The target is a Sel1 repeat family protein from Prevotellaceae.

Target sequence: MKNLWRTFFGFSDNGADETFAQALERAKHLLEINNYEDACRVLKYAEKYGNAEGMYQYGWCCWRGTGVVEDAVKAVRLWQKAASMGYQPAIRRCESIKDFIASIQ

Starting nanobody, numbered sequentially along its chain: EVQLVESGGGVVQPGGSLRLSCVASRIISSLRIVAWYRQTPGNQRDWLATILTDGRTYYADSVKGRFTVSRDNAKNTVYLQMNSLRPEDTALYYCRDLDYDYWGQGTLVTVSS

Here is the predicted structure of the unmutated complex.
């Protein structure tokens, strides 16, 4: 797992490989400063590591086309998965746009 | 506070047409993913159509083939073209920004003889 991050990102935070949870906190900071490309290099792995908050954040990147090509259908898939894991912001987002979600199925 | 403003509602006979407009009421970067809804008294707002930033569109079955959503990015405006209007299309029509969940105040469409 950790070697995957080193291989794809080319960085480490203290001489030991970074966990996804640690990388996610850095990715959220990168989003705050509008460094979407670097944030998405982390966020795109949220699903692989089963991180619902990361999937939620990556879903917004896909929805807005920030750091990745805009893909509203992929954003919905990510939010639905985060919601299935009990992540409340994703549950609320899916309920808020439930008719759009139904229309693309 | 940012608001969306619908316009273009009015009274029309069955079989007629109307074009509704949706604009932001103050300066924002741009409208992105926008949906149209309508509401009759005593009922929930019904989804009608959504337009994506790239122009892809999705429609409720009840309006497919009669309603067309479109956008003019130069004017930061989304439109709902309503053709072959029926009395059951009488409602208050709303646009909604799906990025930030903003709603307009609504524009009334009345279809009657």
């Amino acid at each position: 797992m950790k070697n995957l991050w080193r291989t794809f990102f080319g960085f480490s935070d203290n001489g030991a490989d970074e966990t996804f949870a640690q990388a996610l906190e850095r990715a959220k900071h990168l989003l705050e400063i509008n460094n979407y490309e670097d944030a998405c290099r982390v966020l795109k792995y949220a699903e692989k590591y089963g991180n619902a908050e990361g999937m939620y954040q990556y879903g917004w990147c896909c929805w807005r086309g920030t750091g990745v090509v805009e893909d509203a259908v992929k954003a919905v898939r990510l939010w639905q998965k985060a919601a299935s894991m009990g992540y409340q912001p994703a549950i609320r987002r899916c309920e808020s746009i439930k008719d759009f979600i139904a229309s693309i199925q | 506070e940012v608001q969306l403003v619908e316009s273009g509602g009015g009274v029309v006979q069955p079989g007629g047409s109307l074009r509704l407009s949706c604009v932001a009421s103050r300066i924002i970067s741009s409208l992105r993913i926008v949906a149209w809804y309508r509401q009759t008294p005593g009922n929930q707002r019904d989804w009608l159509a959504t337009i994506l930033t790239d122009g892809r569109t999705y429609y409720a079955d009840s309006v497919k083939g009669r309603f067309t959503v479109s956008r003019d990015n130069a004017k930061n405006t989304v439109y709902l073209q309503m053709n072959s209007l029926r009395p059951e299309d009488t409602a208050l029509y709303y646009c909604r920004d799906l990025d930030y969940d903003y709603w307009g105040q609504g524009t009334l469409v009345t279809v009657s003889s």

All structures and outcomes here are computational predictions about the binding interface, not measurements.

## Trial 1: D99M

The binder's D99, in CDR3, hydrogen-bonded to the target's W63. The predicted verdict on D99M was a setback. Methionine lay against target W63 and R64 and bonded to W63 through its backbone, but several contacts elsewhere disappeared. Greasy packing was apparently a poor substitute for aspartate's polar tip.

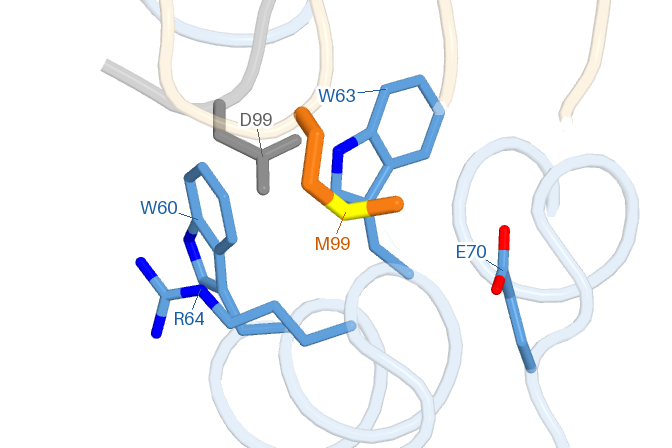
D99M near target W60, W63, R64 and E70, with the old side chain gray, the new one orange and target residues blue. These views use one predicted model apiece and draw its polar contacts as dashes; some don't hold up in repeat predictions, and the text doesn't count them.

## Trial 2: D101L

D101, also in CDR3, only grazed the target's S96. The binder with D101L was a stronger predicted hit and became the baseline. Leucine brushed target R93, S96 and I97, while binder L98 gained contact with target F100, and binder Y58 with target S103. Two hydrogen bonds were lost, so the benefit may have come from packing nearby.

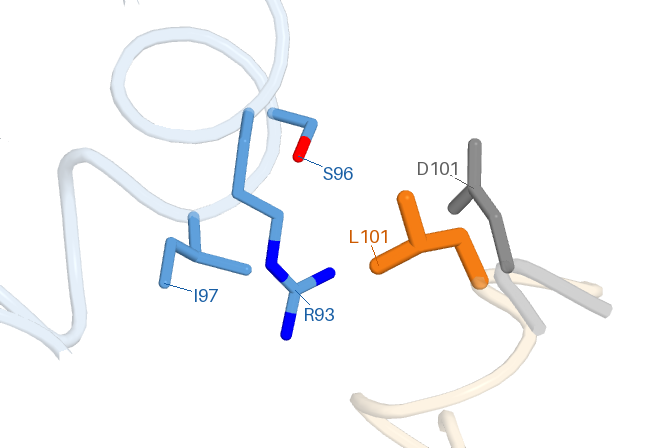
D101L beside target R93, S96 and I97.

## Trial 3: I33T

I33, in CDR1, rested against the target's W63. Predicted binding after I33T was much weaker. Threonine still touched W63, so the contacts do not explain the size of the drop, though a smaller side chain may cover that ring less well.

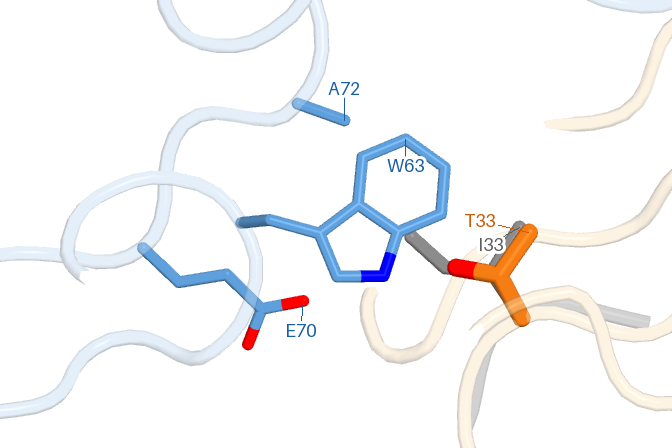
I33T beside target W63, E70 and A72.

## Trial 4: I33H

The same isoleucine, leaning on target W63, next became histidine. In the prediction, I33H was a roughly neutral change, and it was not kept. Histidine hydrogen-bonded to the backbone of target W63 and touched W63, E70 and A72, while binder D99 gained a salt bridge to target R64. The cost of burying a polar ring may have offset those gains.

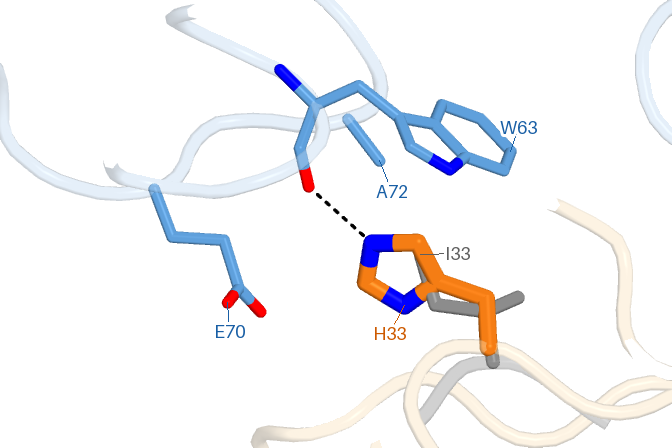
I33H beside target W63, E70 and A72.

## Trial 5: L98W and D99V

In CDR3, L98 touched target W63, I97 and F100 and made a backbone hydrogen bond to R93, while binder D99 bonded to target W63. The binder with L98W and D99V was a weaker predicted hit than the baseline. Tryptophan kept the packing and reached the target's D99, but valine only skimmed target W63 and E70. Both hydrogen bonds vanished, a plausible cost that cannot be assigned to either mutation alone.

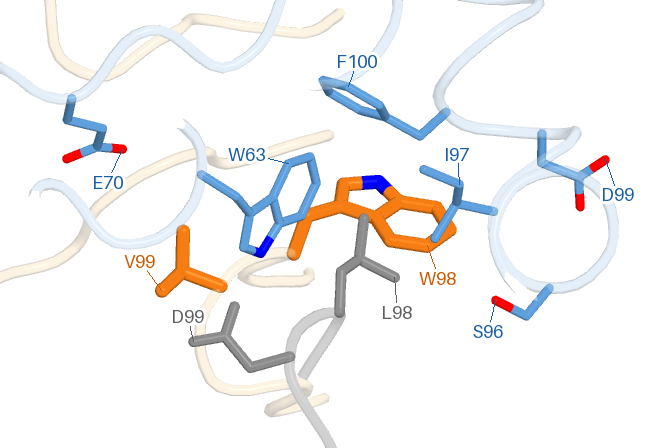
L98W and D99V among target W63, E70, S96, I97, D99 and F100.

## Trial 6: R32G

R32, in CDR1, lay against target W63 and R64, bonded to W63's backbone and formed a salt bridge with E70. Modelled binding after R32G was far weaker. No reliable pose emerged; removing those contacts or making the loop more flexible could be responsible.

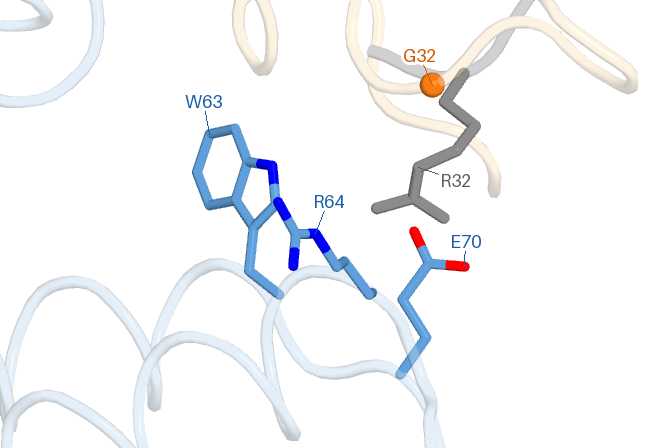
R32G near target W63, R64 and E70.

## Trial 7: I33H and D54N

I33 sat against target W63, while D54, in CDR2, had no lasting target contact. Together, I33H and D54N were a predicted improvement and became the baseline. Histidine bonded to the backbone of target W63 and touched W63 and E70, and asparagine grazed E70. Binder D99 gained a salt bridge to target R64, while binder R32 lost its bridge to target E70.

Since I33H alone had been neutral, D54N appears to have tipped the balance, at least alongside histidine, perhaps by removing a negative charge near target E70.

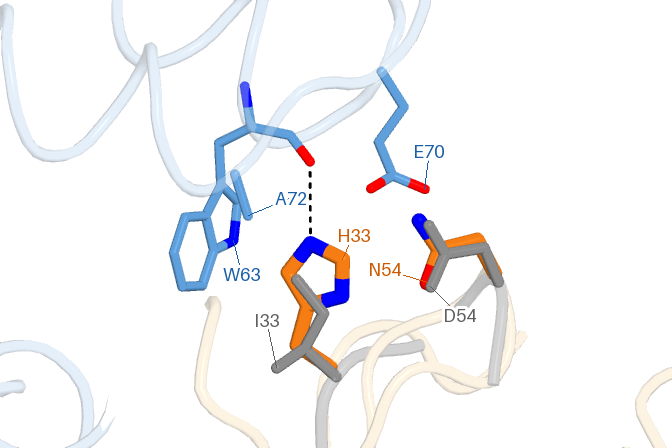
I33H and D54N with target W63, E70 and A72.

## Trial 8: D99E

Binder D99 now held both a hydrogen bond to target W63 and a salt bridge to R64. With D99E, the binder was predicted to be weaker than the baseline. Glutamate kept the bridge, touched target W60 and made a backbone bond to R93, but lost the W63 bond. Length therefore seemed to matter as well as charge.

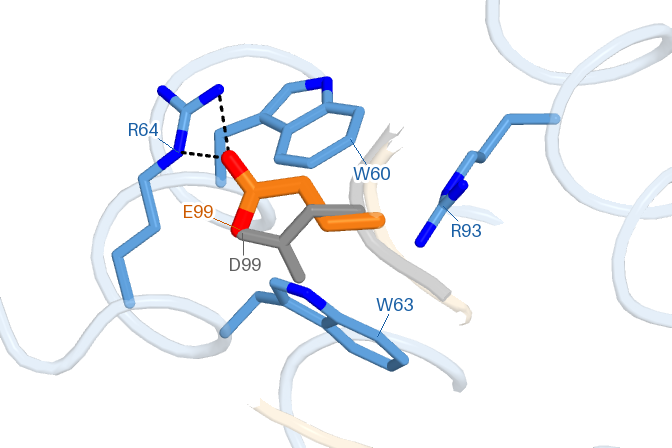
D99E among target W60, W63, R64 and R93.

## Trial 9: T50L and L98V

T50, in CDR2, touched target F100; binder L98 touched target W63 and bonded through its backbone to R93. Binding after T50L and L98V was computed to be much weaker. The binder could not be placed with confidence. Crowding at position 50 or lost reach at 98 are possible causes, which this pair cannot separate.

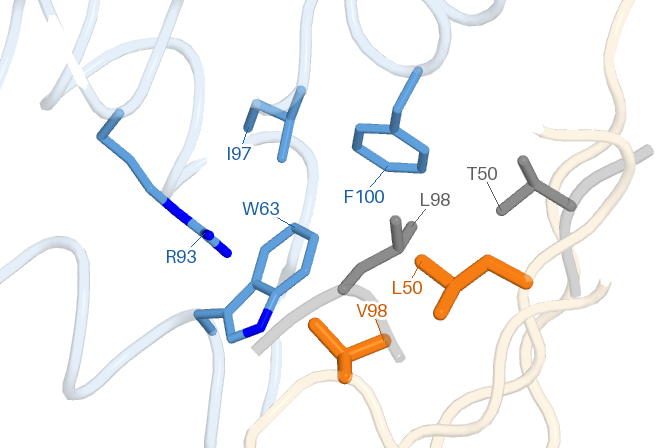
T50L and L98V with target W63, R93, I97 and F100.

## Trial 10: S29L and L101D

S29, in CDR1, made no steady contact, and L101, in CDR3, rested on target S96. The prediction for S29L with L101D was an improvement, giving a new baseline with the original aspartate back at 101. L29 found no stable partner, and D101 only brushed target S96. However, binder R96 regained a hydrogen bond to that serine, and binder D99 reached target W60. The effect may have been indirect, since the mutated residues' own contacts do not explain it.

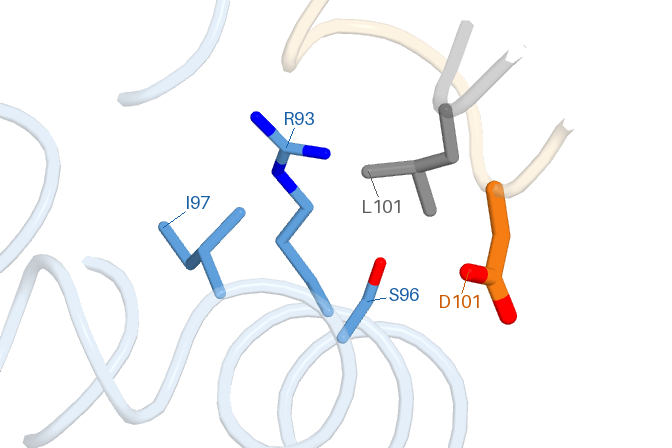
L101D beside target R93, S96 and I97.

## Trial 11: T50S and L52F

In CDR2, T50 and L52 both met target F100, and L52 also touched target A72. The binder with T50S and L52F was a far weaker predicted hit. It had no dependable pose, but shrinking one side chain while enlarging its neighbour may have spoiled the fit around F100.

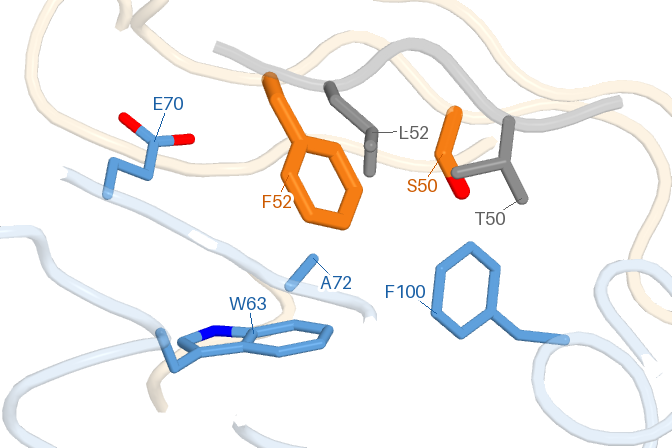
T50S and L52F with target W63, E70, A72 and F100.

## Trial 12: L98I

Binder L98 nestled against target W63 and I97, with its backbone bonded to R93. Predicted binding after L98I was much weaker. Isoleucine retained the W63 and R93 contacts but lost I97. The two side chains are the same size, which suggests that shape matters here: isoleucine branches closer to the backbone.

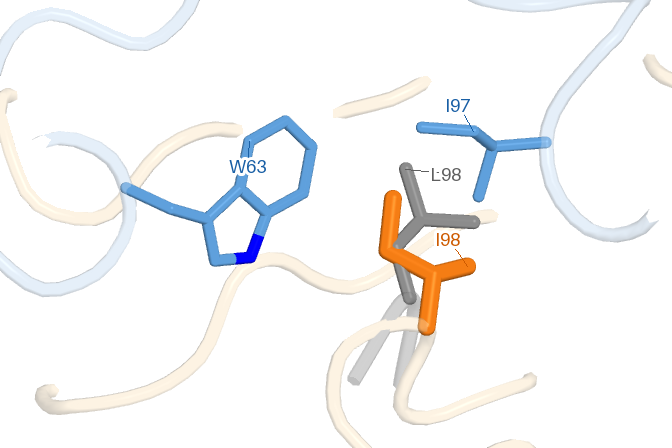
L98I beside target W63 and I97.

## Trial 13: Y58F and D99H

Y58, in CDR2, covered target F100, S103 and I104, while binder D99 engaged target W60, W63, R64 and R93. Y58F with D99H amounted to a large predicted setback. Phenylalanine lost S103. Histidine touched W63 and R64 but gave up the hydrogen bond to the first and the salt bridge to the second. Losing the charge would fit the earlier results at 99, though tyrosine's hydroxyl may also have mattered.

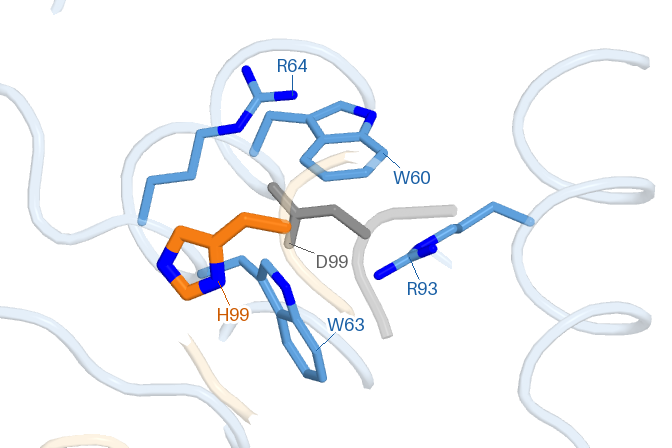
D99H among target W60, W63, R64 and R93.

## Trial 14: L52I and N54Y

Binder L52 touched target A72 and F100, and binder N54 hydrogen-bonded to target E70. With L52I and N54Y, the binder fell far below the baseline in predicted strength. Isoleucine lost A72, and tyrosine lay against E70 without bonding to it. Either loss could have contributed.

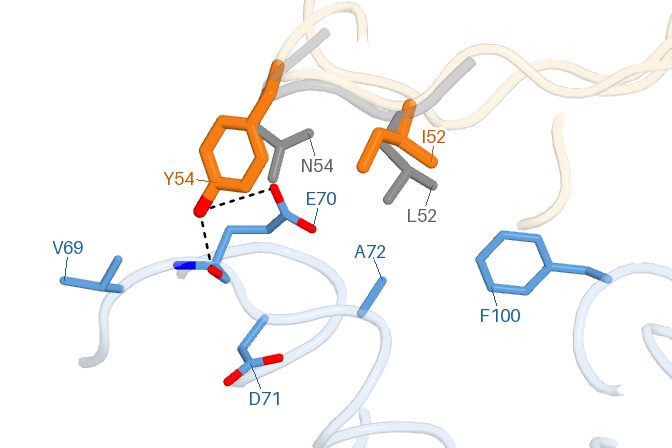
L52I and N54Y with target V69, E70, D71, A72 and F100.

## Trial 15: L52D and D101A

Binder L52 spanned target A72 and F100, whereas binder D101 scarcely reached target S96. Binding after L52D and D101A was predicted to be far weaker. No trustworthy pose was found. A charge placed against two nonpolar residues is a likely problem, although L52D was not tested alone.

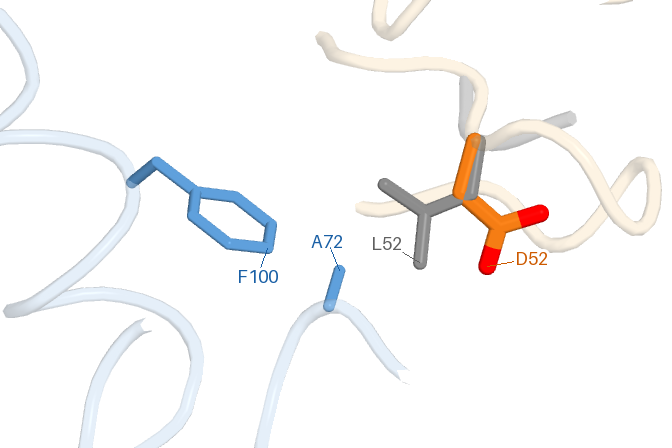
L52D near target A72 and F100, with the variant laid onto the earlier design's pose.

## Trial 16: L52T and L98F

Two binder leucines changed: L52, against target A72 and F100, and L98, against target W63 and I97. The computed result for L52T with L98F was a major setback. Threonine traded its packing for a hydrogen bond to target E70, while phenylalanine kept leucine's contacts and added F100. Lost nonpolar contact at 52 or excess bulk at 98 might explain it.

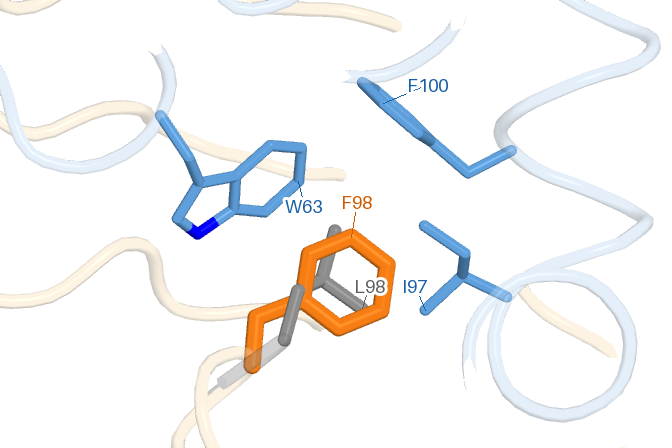
L98F beside target W63, I97 and F100.

## Trial 17: Y58P

Binder Y58 lay along a target helix at F100, S103 and I104. The binder with Y58P was a much weaker predicted hit. Proline only skimmed F100 and S103, and binder L52 lost target A72. Removing the aromatic ring probably cost packing, and proline may also have distorted the backbone.

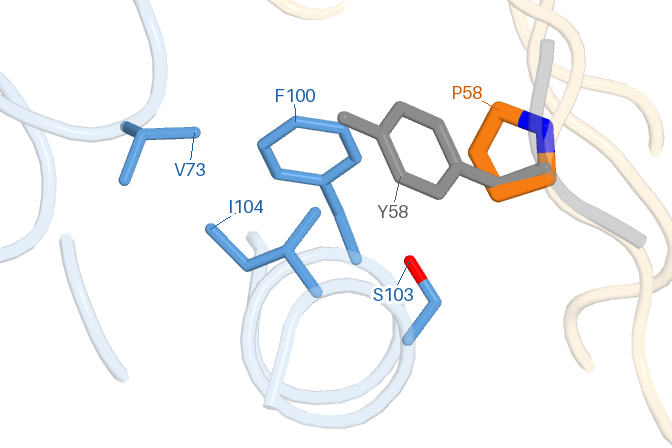
Y58P near target V73, F100, S103 and I104.

## Trial 18: L98D

Binder L98 offered a nonpolar surface to target W63 and I97. Modelled binding after L98D was far weaker. There was no reliable pose to inspect, but burying a charge against those residues would probably be costly.

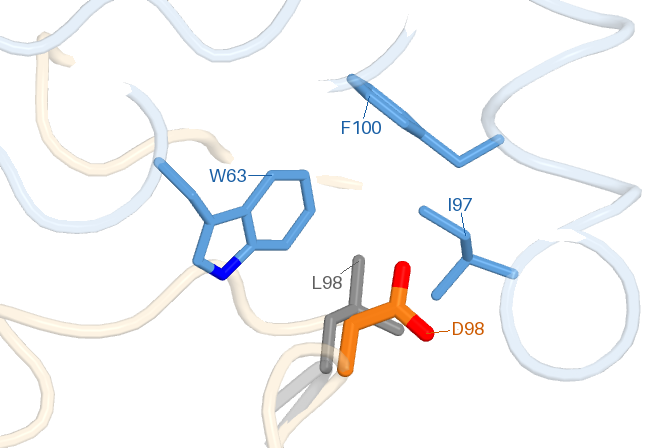
L98D near target W63, I97 and F100, with the variant laid onto the earlier design's pose.

## Trial 19: L98P

Besides touching target W63 and I97, binder L98 bonded through its backbone to target R93. L98P was a large predicted setback. Proline kept that bond but lost both packing contacts, suggesting that the backbone bond cannot make up for leucine's side chain.

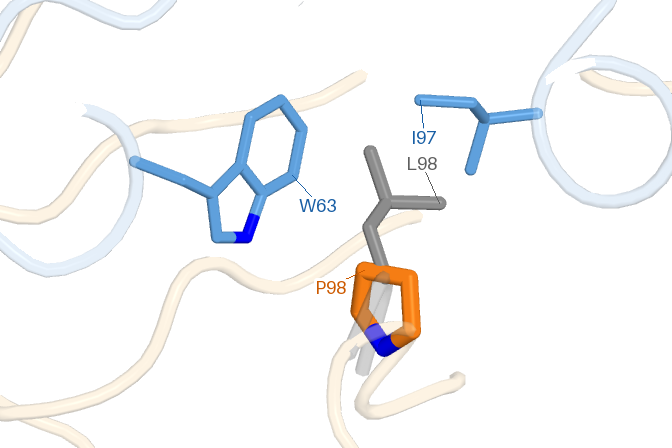
L98P beside target W63 and I97.

## The final design

The best design came from trial 10 and carried S29L, I33H and D54N relative to the start. It was predicted to bind far better than the starting nanobody, with a confidently modelled interface.

Final sequence: EVQLVESGGGVVQPGGSLRLSCVASRIILSLRHVAWYRQTPGNQRDWLATILTNGRTYYADSVKGRFTVSRDNAKNTVYLQMNSLRPEDTALYYCRDLDYDYWGQGTLVTVSS

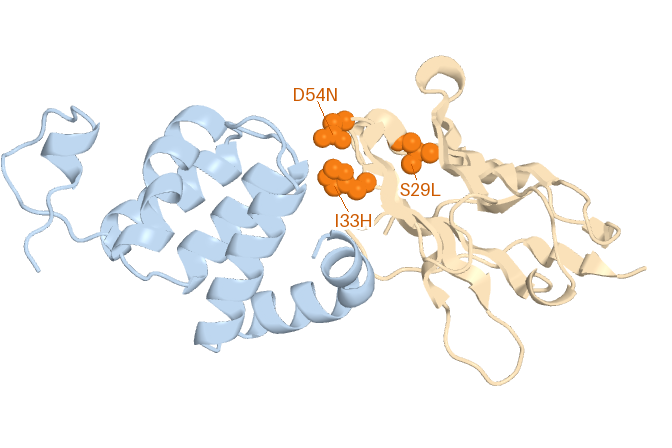
The whole final complex, with the target pale blue, the binder pale orange and side chains that differ from the start as orange spheres.

## What this target wants

The predictions favor closely fitted packing against the target's helices. That means binder leucine 98 against target W63 and I97, leucine 52 against target A72 and F100, and tyrosine 58 along target F100, S103 and I104. Binder T50 and framework W47 extend this surface.

Around it, they favor specific polar partners. Binder aspartate 99 bonds to target W63 and pairs with R64, while binder R96 bonds to target S96. Histidine 33 and asparagine 54 together supply hydrogen bonds to the target's W63 backbone and E70.

They disfavor charge at binder positions 52 and 98, proline at 58 or 98, threonine at 33 and glycine at 32, although R32 was not a main contact in the final design. Evidence for positions 50 and 52 comes only from paired mutations. Even the conservative L98I and D99E weakened predicted binding, so the predictions favor matching side-chain shape and length as well as chemistry.